The target is a bacterial HicB family antitoxin from a type II toxin-antitoxin system: MAVVKATAAEHVEMMILSKFQPSQSATKKLTLELEYDPKTHQYVAACPELDLATADDKEEEAVEDLVEAIKEYAQDYLERLDLFAGSPNRGAHLPLILLVASCISRADIRRLLVVPSKRMS

The starting design is a 94-residue minibinder: SRRERERRGLARLEALLERLRALRGRITVEIEESEAEVAAALLEAAIEALGVGPDDRVLEVRIKPRRGRVVVTLQVKKPDGYIREVRKSAPPPQ

Folding the sequences together gives this model.
């Protein structure tokens, strides 16, 4: 039953993520940085911990696209683990990737992002 | 005309993609012809932002609609092993 082996491996990975989620993810460690770029006339939303940035004409769209980028990055990272985990600038992202992968919804991912409120007038 | 701009946009996008494919890129494009000009502009900006050159390895180019917008993702492995990614979006032309 070759299919069962692949399913069992995925089940074990989910169980490991569940067990390590509270102890592996220290606290919410994702920062949402927002900035207007006058050269491009776009809002830039960035997550420096994962070295991801998006830009859009509208602030809310840049933020929504960043949430999607984080979700897609986490999926891609786990699909090509050897590539990313071996990268000098992205190998250290793995604990945060596992935290993102444990999120059920986009809203869960969005809640990981913390905006310094005094900077966002 | 609109059709002429769309055809030029598609030709521009195809030229950019061919250049990136030569750098061994995985390419995913799921947009309509009417969106090609915006996609090309976003991809060109992404190429410039990452400083893509002949020694880079393009890991992925993804161009897809999302929430009524065109989204371009460009992911590149630089010679030092660093993986850089940029993602840009914009509304489609009216």
């Amino acid at each position: 039953m070759a299919v069962v082996k692949a399913t069992a491996a995925e089940h074990v990975e989910m169980m490991i993520l569940s067990k390590f989620q509270p102890s592996q993810s220290a606290t919410k460690k994702l920062t949402l940085e927002l900035e207007y770029d006058p050269k491009t006339h776009q809002y830039v939303a960035a997550c420096p911990e994962l070295d991801l940035a998006t830009a859009d004409d509208k602030e809310e769209e840049a933020v929504e696209d960043l949430v999607e980028a984080i979700k897609e990055y986490a999926q891609d990272y786990l699909e090509r683990l050897d590539l990313f985990a071996g990268s000098p600038n992205r190998g250290a992202h793995l604990p945060l990737i596992l935290l993102v992968a444990s999120c059920i919804s986009r809203a869960d991912i969005r809640r990981l992002l913390v905006v310094p409120s005094k900077r966002m007038s | 005309s609109r059709r002429e701009r769309e055809r030029r946009g598609l030709a521009r996008l195809e030229a950019l993609l061919e250049r990136l494919r030569a750098l061994r890129g995985r390419i995913t494009v799921e947009i309509e012809e009417s969106e090609a000009e915006v996609a090309a502009a976003l991809l060109e900006a992404a190429i410039e932002a990452l400083g893509v050159g002949p020694d880079d390895r393009v890991l992925e180019v993804r161009i897809k609609p999302r929430r009524g917008r065109v989204v371009v993702t460009l992911q590149v492995k630089k010679p030092d092993g660093y993986i850089r990614e940029v993602r840009k979006s914009a509304p489609p032309p009216q």

The site on the target includes a strand running from Leu52 to Asp56, an acidic helical surface from Glu61 to Glu79, and a patch where Arg80, Leu83 and Phe84 lead into the Ser87 to Arg90 loop. The binder meets it mostly with strands. All structures and binding effects here are computed, and none of these binders has been made or measured.

Problem: The starting design is our first reference. Its Lys77 grazes target Leu83, while its Ser89 hydrogen-bonds to target Ala55 and Asp56. What do Lys77Gln and Ser89Thr do?

Solution: Predicted binding is about the same, so the reference stays. Gln77 still grazes Leu83, and Thr89 loses both hydrogen bonds. A new salt bridge from binder Arg67 to target Asp65 may compensate.

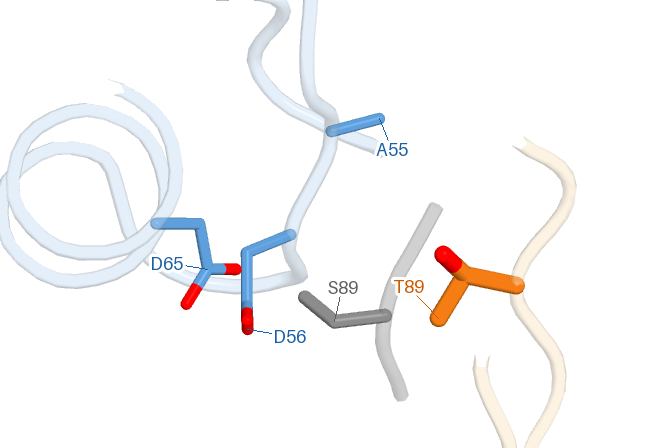
Ser89Thr near target Ala55, Asp56 and Asp65, with the old side chain gray, the new one orange and target residues blue. Here and below, any dashes link polar atoms that lie close in one sampled model; the text goes by what most predictions agree on, which may be fewer bonds.

Problem: On the binder's fourth strand, Glu85 rests against target Leu52, while Arg87 touches target Thr54 and Ala69 and pairs with Glu72. How do Glu85Gln and Arg87Ile fare?

Solution: The modelled interaction gets stronger, and this variant becomes the reference. Gln85 lightly touches target Leu52, Tyr73 and Arg90, and Ile87 keeps only Thr54. These sparser contacts do not explain the gain.

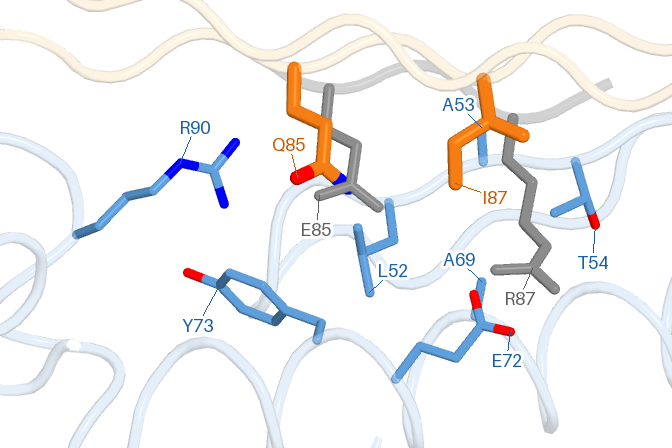
Arg87Ile and Glu85Gln with target Leu52, Thr54, Glu72 and Tyr73.

Problem: Binder Gly81 skims the target loop. Binder Ile83 nestles among target Leu83, Phe84, Ser87 and Arg90, with backbone hydrogen bonds to Asn89 and Arg90. What follows from Gly81Pro and Ile83Thr?

Solution: The variant is predicted to bind far worse and cannot be placed reliably. Proline may distort the backbone, or polar threonine may suit the greasy patch poorly.

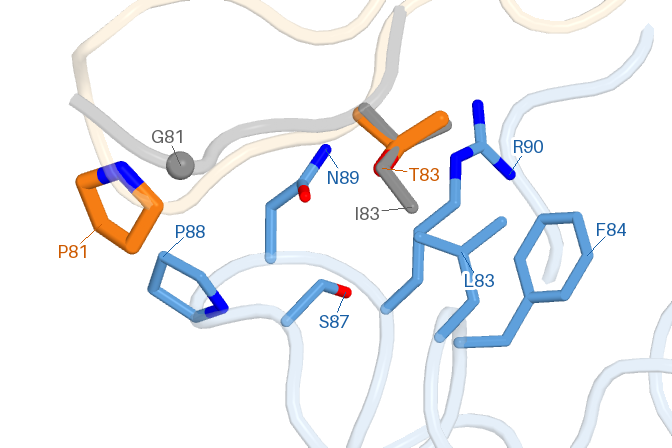
Ile83Thr and Gly81Pro overlaid on the reference pose, near target Leu83, Phe84 and Pro88.

Problem: Binder Tyr82 lies against target Pro88 and Asn89, and binder Ile87 against Thr54. What happens with Tyr82Phe and Ile87Ala?

Solution: The pair is computed to be unfavorable. Phe82 keeps both loop contacts, while Ala87 trades side-chain packing for backbone hydrogen bonds with target Ala53 and Ala55. The lost bulk at 87 or the missing hydroxyl at 82 could be responsible.

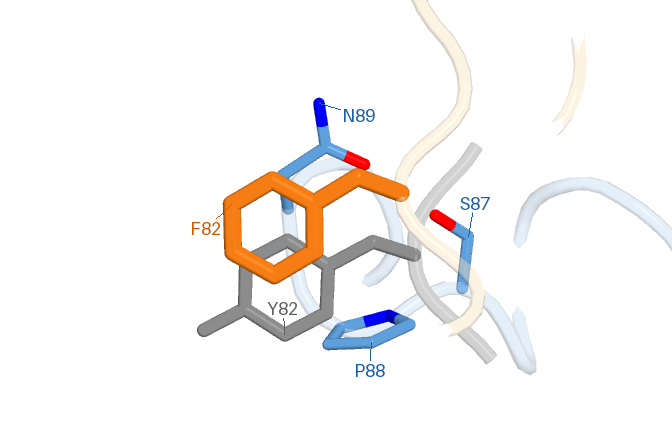
Tyr82Phe beside target Ser87, Pro88 and Asn89.

Problem: Binder Arg62, on the second strand, forms a salt bridge with target Glu72, and binder Ile87 touches Thr54. What about Arg62Glu with Ile87Arg?

Solution: This variant is expected to be a weaker binder. Arg87 regains target Ala69 and Glu72, but Glu62 has no lasting partner. Putting a negative charge near the acidic helix is a plausible cost.

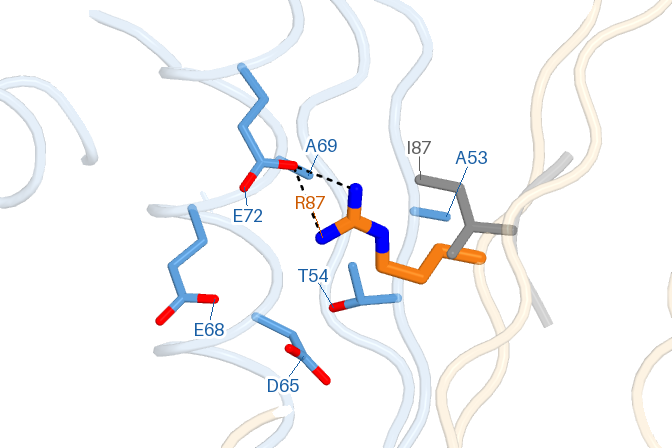
Ile87Arg with target Thr54, Ala69 and Glu72.

Problem: Asp80, in a binder loop, brushes target Pro88, and binder Ile87 still meets Thr54. Do Asp80Glu and Ile87Val make a difference?

Solution: They are predicted to impair binding. Both new residues keep their predecessors' partners, so the contacts offer no clear reason.

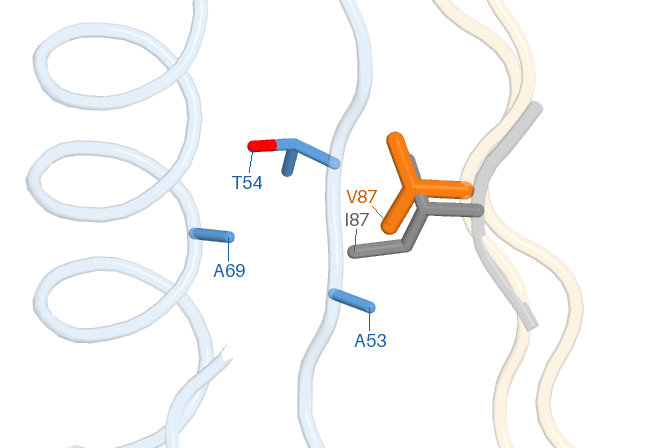
Ile87Val near target Ala53, Thr54 and Ala69.

Problem: Arg26, on the binder's first strand, pairs with target Asp76 but sits near the positive target Arg80. Binder Ile87 contacts Thr54. Where do Arg26Phe and Ile87Arg lead?

Solution: The variant is predicted to bind better and is the new reference. Phe26 makes no steady contact, while Arg87 bridges target Asp65 and Glu72 and touches Ala69. Binder Arg66 moves its salt bridging from Glu72 to Asp65 and Glu68. Less repulsion at Arg80 and better charge pairing may both contribute.

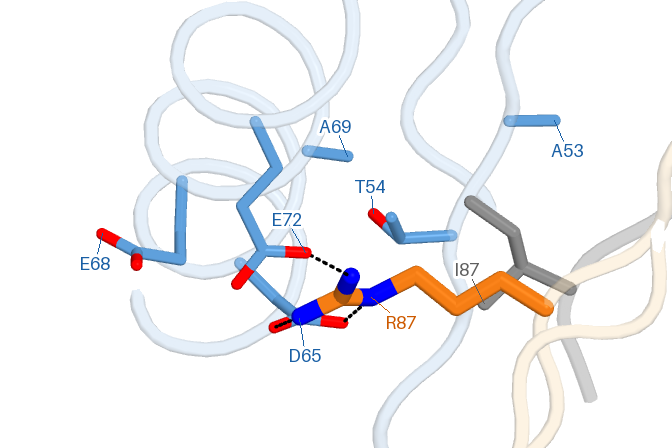
Ile87Arg among target Asp65, Glu68, Ala69 and Glu72.

Problem: Binder Arg87 now spans target Asp65, Ala69 and Glu72, and binder Gly81 lies beside the target loop. How do Gly81Phe and Arg87Lys compare?

Solution: The modelled interaction gets much weaker, with no dependable bound arrangement. A large ring may not fit at 81, or lysine may fail to reproduce arginine's hold on two acids.

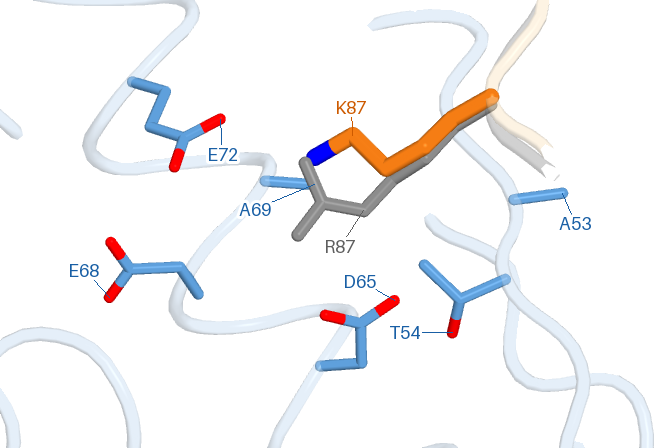
Arg87Lys overlaid on the reference pose, near target Asp65, Ala69 and Glu72.

Problem: Arg69, on the binder's third strand, forms a salt bridge with target Asp56, as binder Arg87 does with Asp65 and Glu72. What is the effect of Arg69Ala and Arg87Tyr?

Solution: Together they are computed to be strongly unfavorable. The binder shifts, Ala69 loses touch with the target, and Tyr87 rests on target Thr54 and Ala69. Removing both positions' salt bridges probably accounts for the loss.

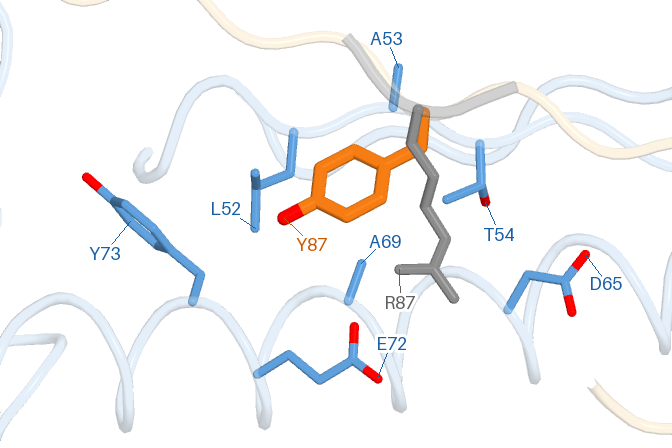
Arg87Tyr with target Thr54, Asp65, Ala69 and Glu72.

Problem: Arg67 reaches from a binder loop to target Glu61, and binder Ile83 sits against target Leu83 and Phe84. What do Arg67Val and Ile83Thr bring?

Solution: Predicted binding is far worse, and the binder's position is uncertain. Both variants containing Thr83 behave this way, which casts suspicion on it, although neither isolates it.

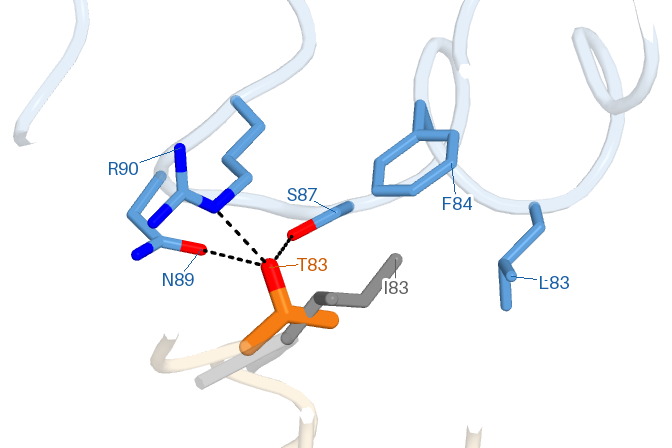
Ile83Thr near target Leu83, Phe84 and Arg90.

Problem: Binder Leu59 touches target Leu83 and hydrogen-bonds through its backbone to Arg80. Binder Ser89 now only grazes Ala55. How do Leu59Ile and Ser89Asp turn out?

Solution: A much weaker binder is expected. Ile59 keeps Leu83 but loses the hydrogen bond. Asp89 lands near target Asp56 and Asp65, and binder Arg87 loses its bridge to Asp65, suggesting that charge repulsion plays a part.

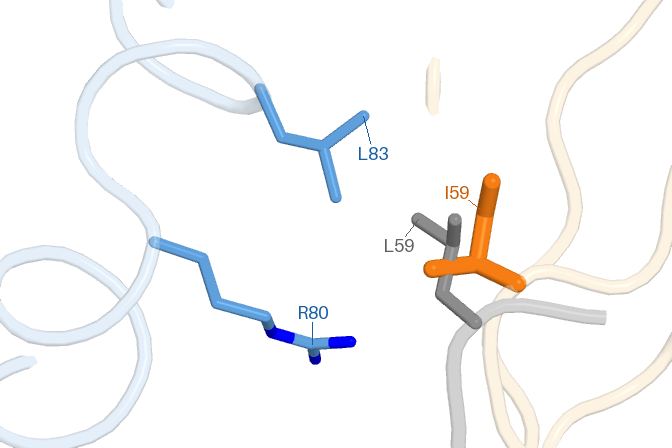
Leu59Ile beside target Arg80 and Leu83.

Problem: Of two binder loop residues, Gly25 has no regular target contact and Arg67 pairs with target Glu61. What comes of Gly25Ile and Arg67Trp?

Solution: The changes are predicted to impair binding. Ile25 just reaches target Arg80, and Trp67 finds no stable partner. The binder shifts and its Arg66 leaves Glu68, so disrupted charge pairing may be the cause.

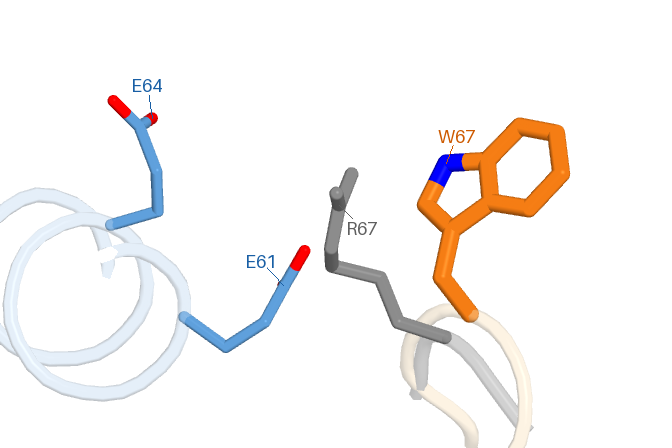
Arg67Trp near target Glu61 and Glu64.

Problem: Binder Glu60 pairs with target Arg80 but lies near the negative Asp76. Binder Arg66 bridges Asp65 and Glu68 but lies near the positive Arg106. What happens with Glu60His and Arg66Ala?

Solution: The modelled interaction is essentially unchanged, and the reference stays. His60 grazes Arg80, and Ala66 has no steady contact. Attractions and repulsions disappear together and may cancel, while binder Arg67 picks up Asp65.

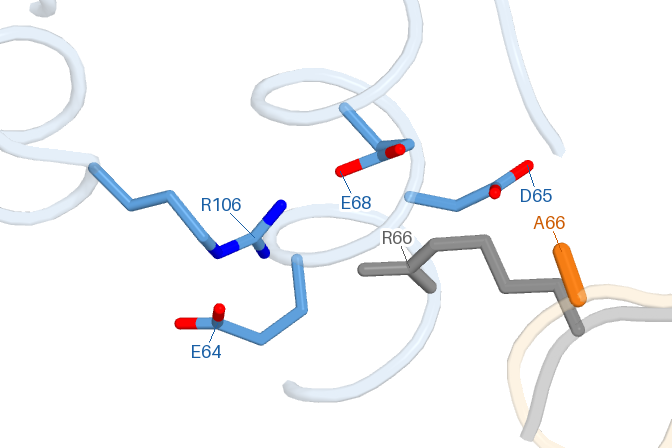
Arg66Ala with target Asp65, Glu68 and Arg106.

Problem: On the binder's third strand, Gln75 hydrogen-bonds to target Asp76 and Arg80 and touches Phe84, while Lys77 brushes target Leu83. How do Gln75Ile and Lys77Phe fare?

Solution: They are predicted to improve binding, and both enter the reference. Ile75 rests against Asp76 and Phe77 against Leu83. Binder Arg62 gains a bridge to Asp76, and binder Leu59 and Gln85 settle against Arg80 and Tyr73, respectively. These gains seem to outweigh the lost hydrogen bonds.

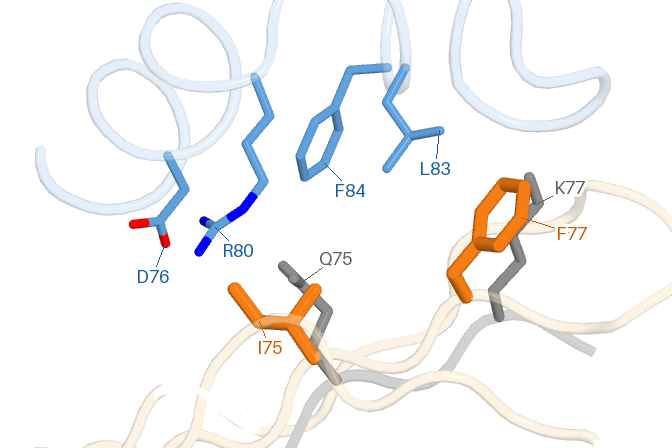
Gln75Ile and Lys77Phe with target Asp76, Arg80, Leu83 and Phe84.

Problem: Binder Glu60 pairs with target Arg80 close to the acidic Asp76 and Glu79, and binder Arg69 pairs with Asp56. What do Glu60Arg and Arg69Asn do?

Solution: The variant is predicted to bind worse. Arg60 bridges both neighboring acids, but Asn69 hardly reaches Asp56. The new bridges apparently fail to repay those lost at Arg80 and Asp56.

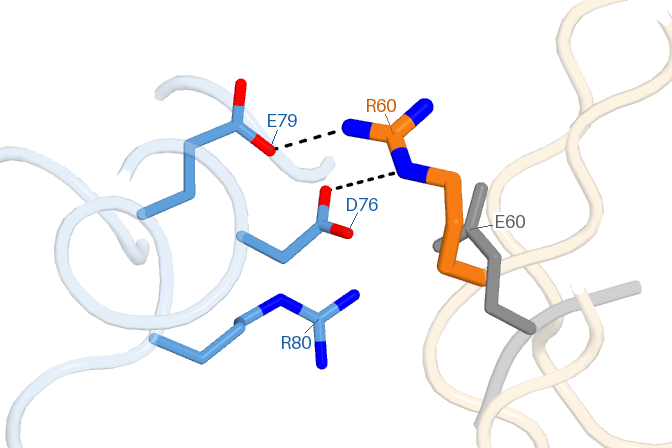
Glu60Arg near target Asp76, Glu79 and Arg80.

Problem: Binder Leu59 lies against target Arg80 and Leu83, with a backbone hydrogen bond to Arg80. Binder Asp80 skims Pro88. What about Leu59Tyr and Asp80Asn?

Solution: The modelled interaction gets weaker. Asn80 still skims Pro88, while Tyr59 keeps only its packing against Arg80. Binder Glu60 loses its salt bridge and Ile75 its Asp76 contact, perhaps because the larger ring disturbs its neighbors.

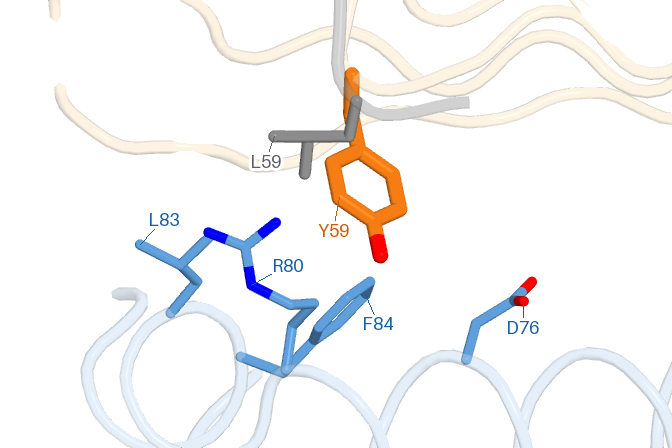
Leu59Tyr with target Asp76, Arg80, Leu83 and Phe84.

The best design carries Arg26Phe, Gln75Ile, Lys77Phe and Glu85Gln, with Arg87 restored. It has a confidently modelled interface and is predicted to bind far better than the start: SRRERERRGLARLEALLERLRALRGFITVEIEESEAEVAAALLEAAIEALGVGPDDRVLEVRIKPRRGRVVVTLIVFKPDGYIRQVRKSAPPPQ

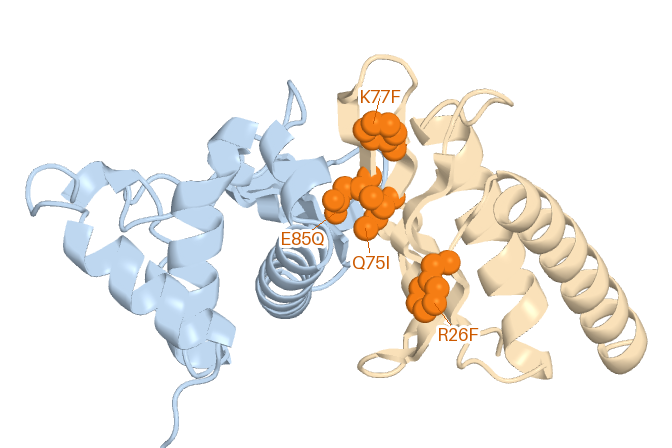
The final complex, with the target pale blue, the binder pale orange and side chains that differ from the start as orange spheres.

Facing this target's acids, the predictions favor arginines: binder Arg62 for Glu72 and Asp76, Arg67 for Glu61, Arg69 for Asp56, and Arg87 for Asp65 and Glu72. Binder Arg66 looks more dispensable, at least when Glu60 changes too.

Around target Leu83, they favor hydrophobic side chains, namely binder Leu59, Phe77 and Ile83, with Ile75 nearby. Binder Tyr82 covers the target loop, and neutral Gln85 meets target Tyr73 and Arg90.

Because the changes come in pairs, lessons about single positions remain inferences. The predictions argue against acids at binder positions 62 and 89, proline or a large ring at 81, threonine at 83, and giving up the arginines at 67 and 69.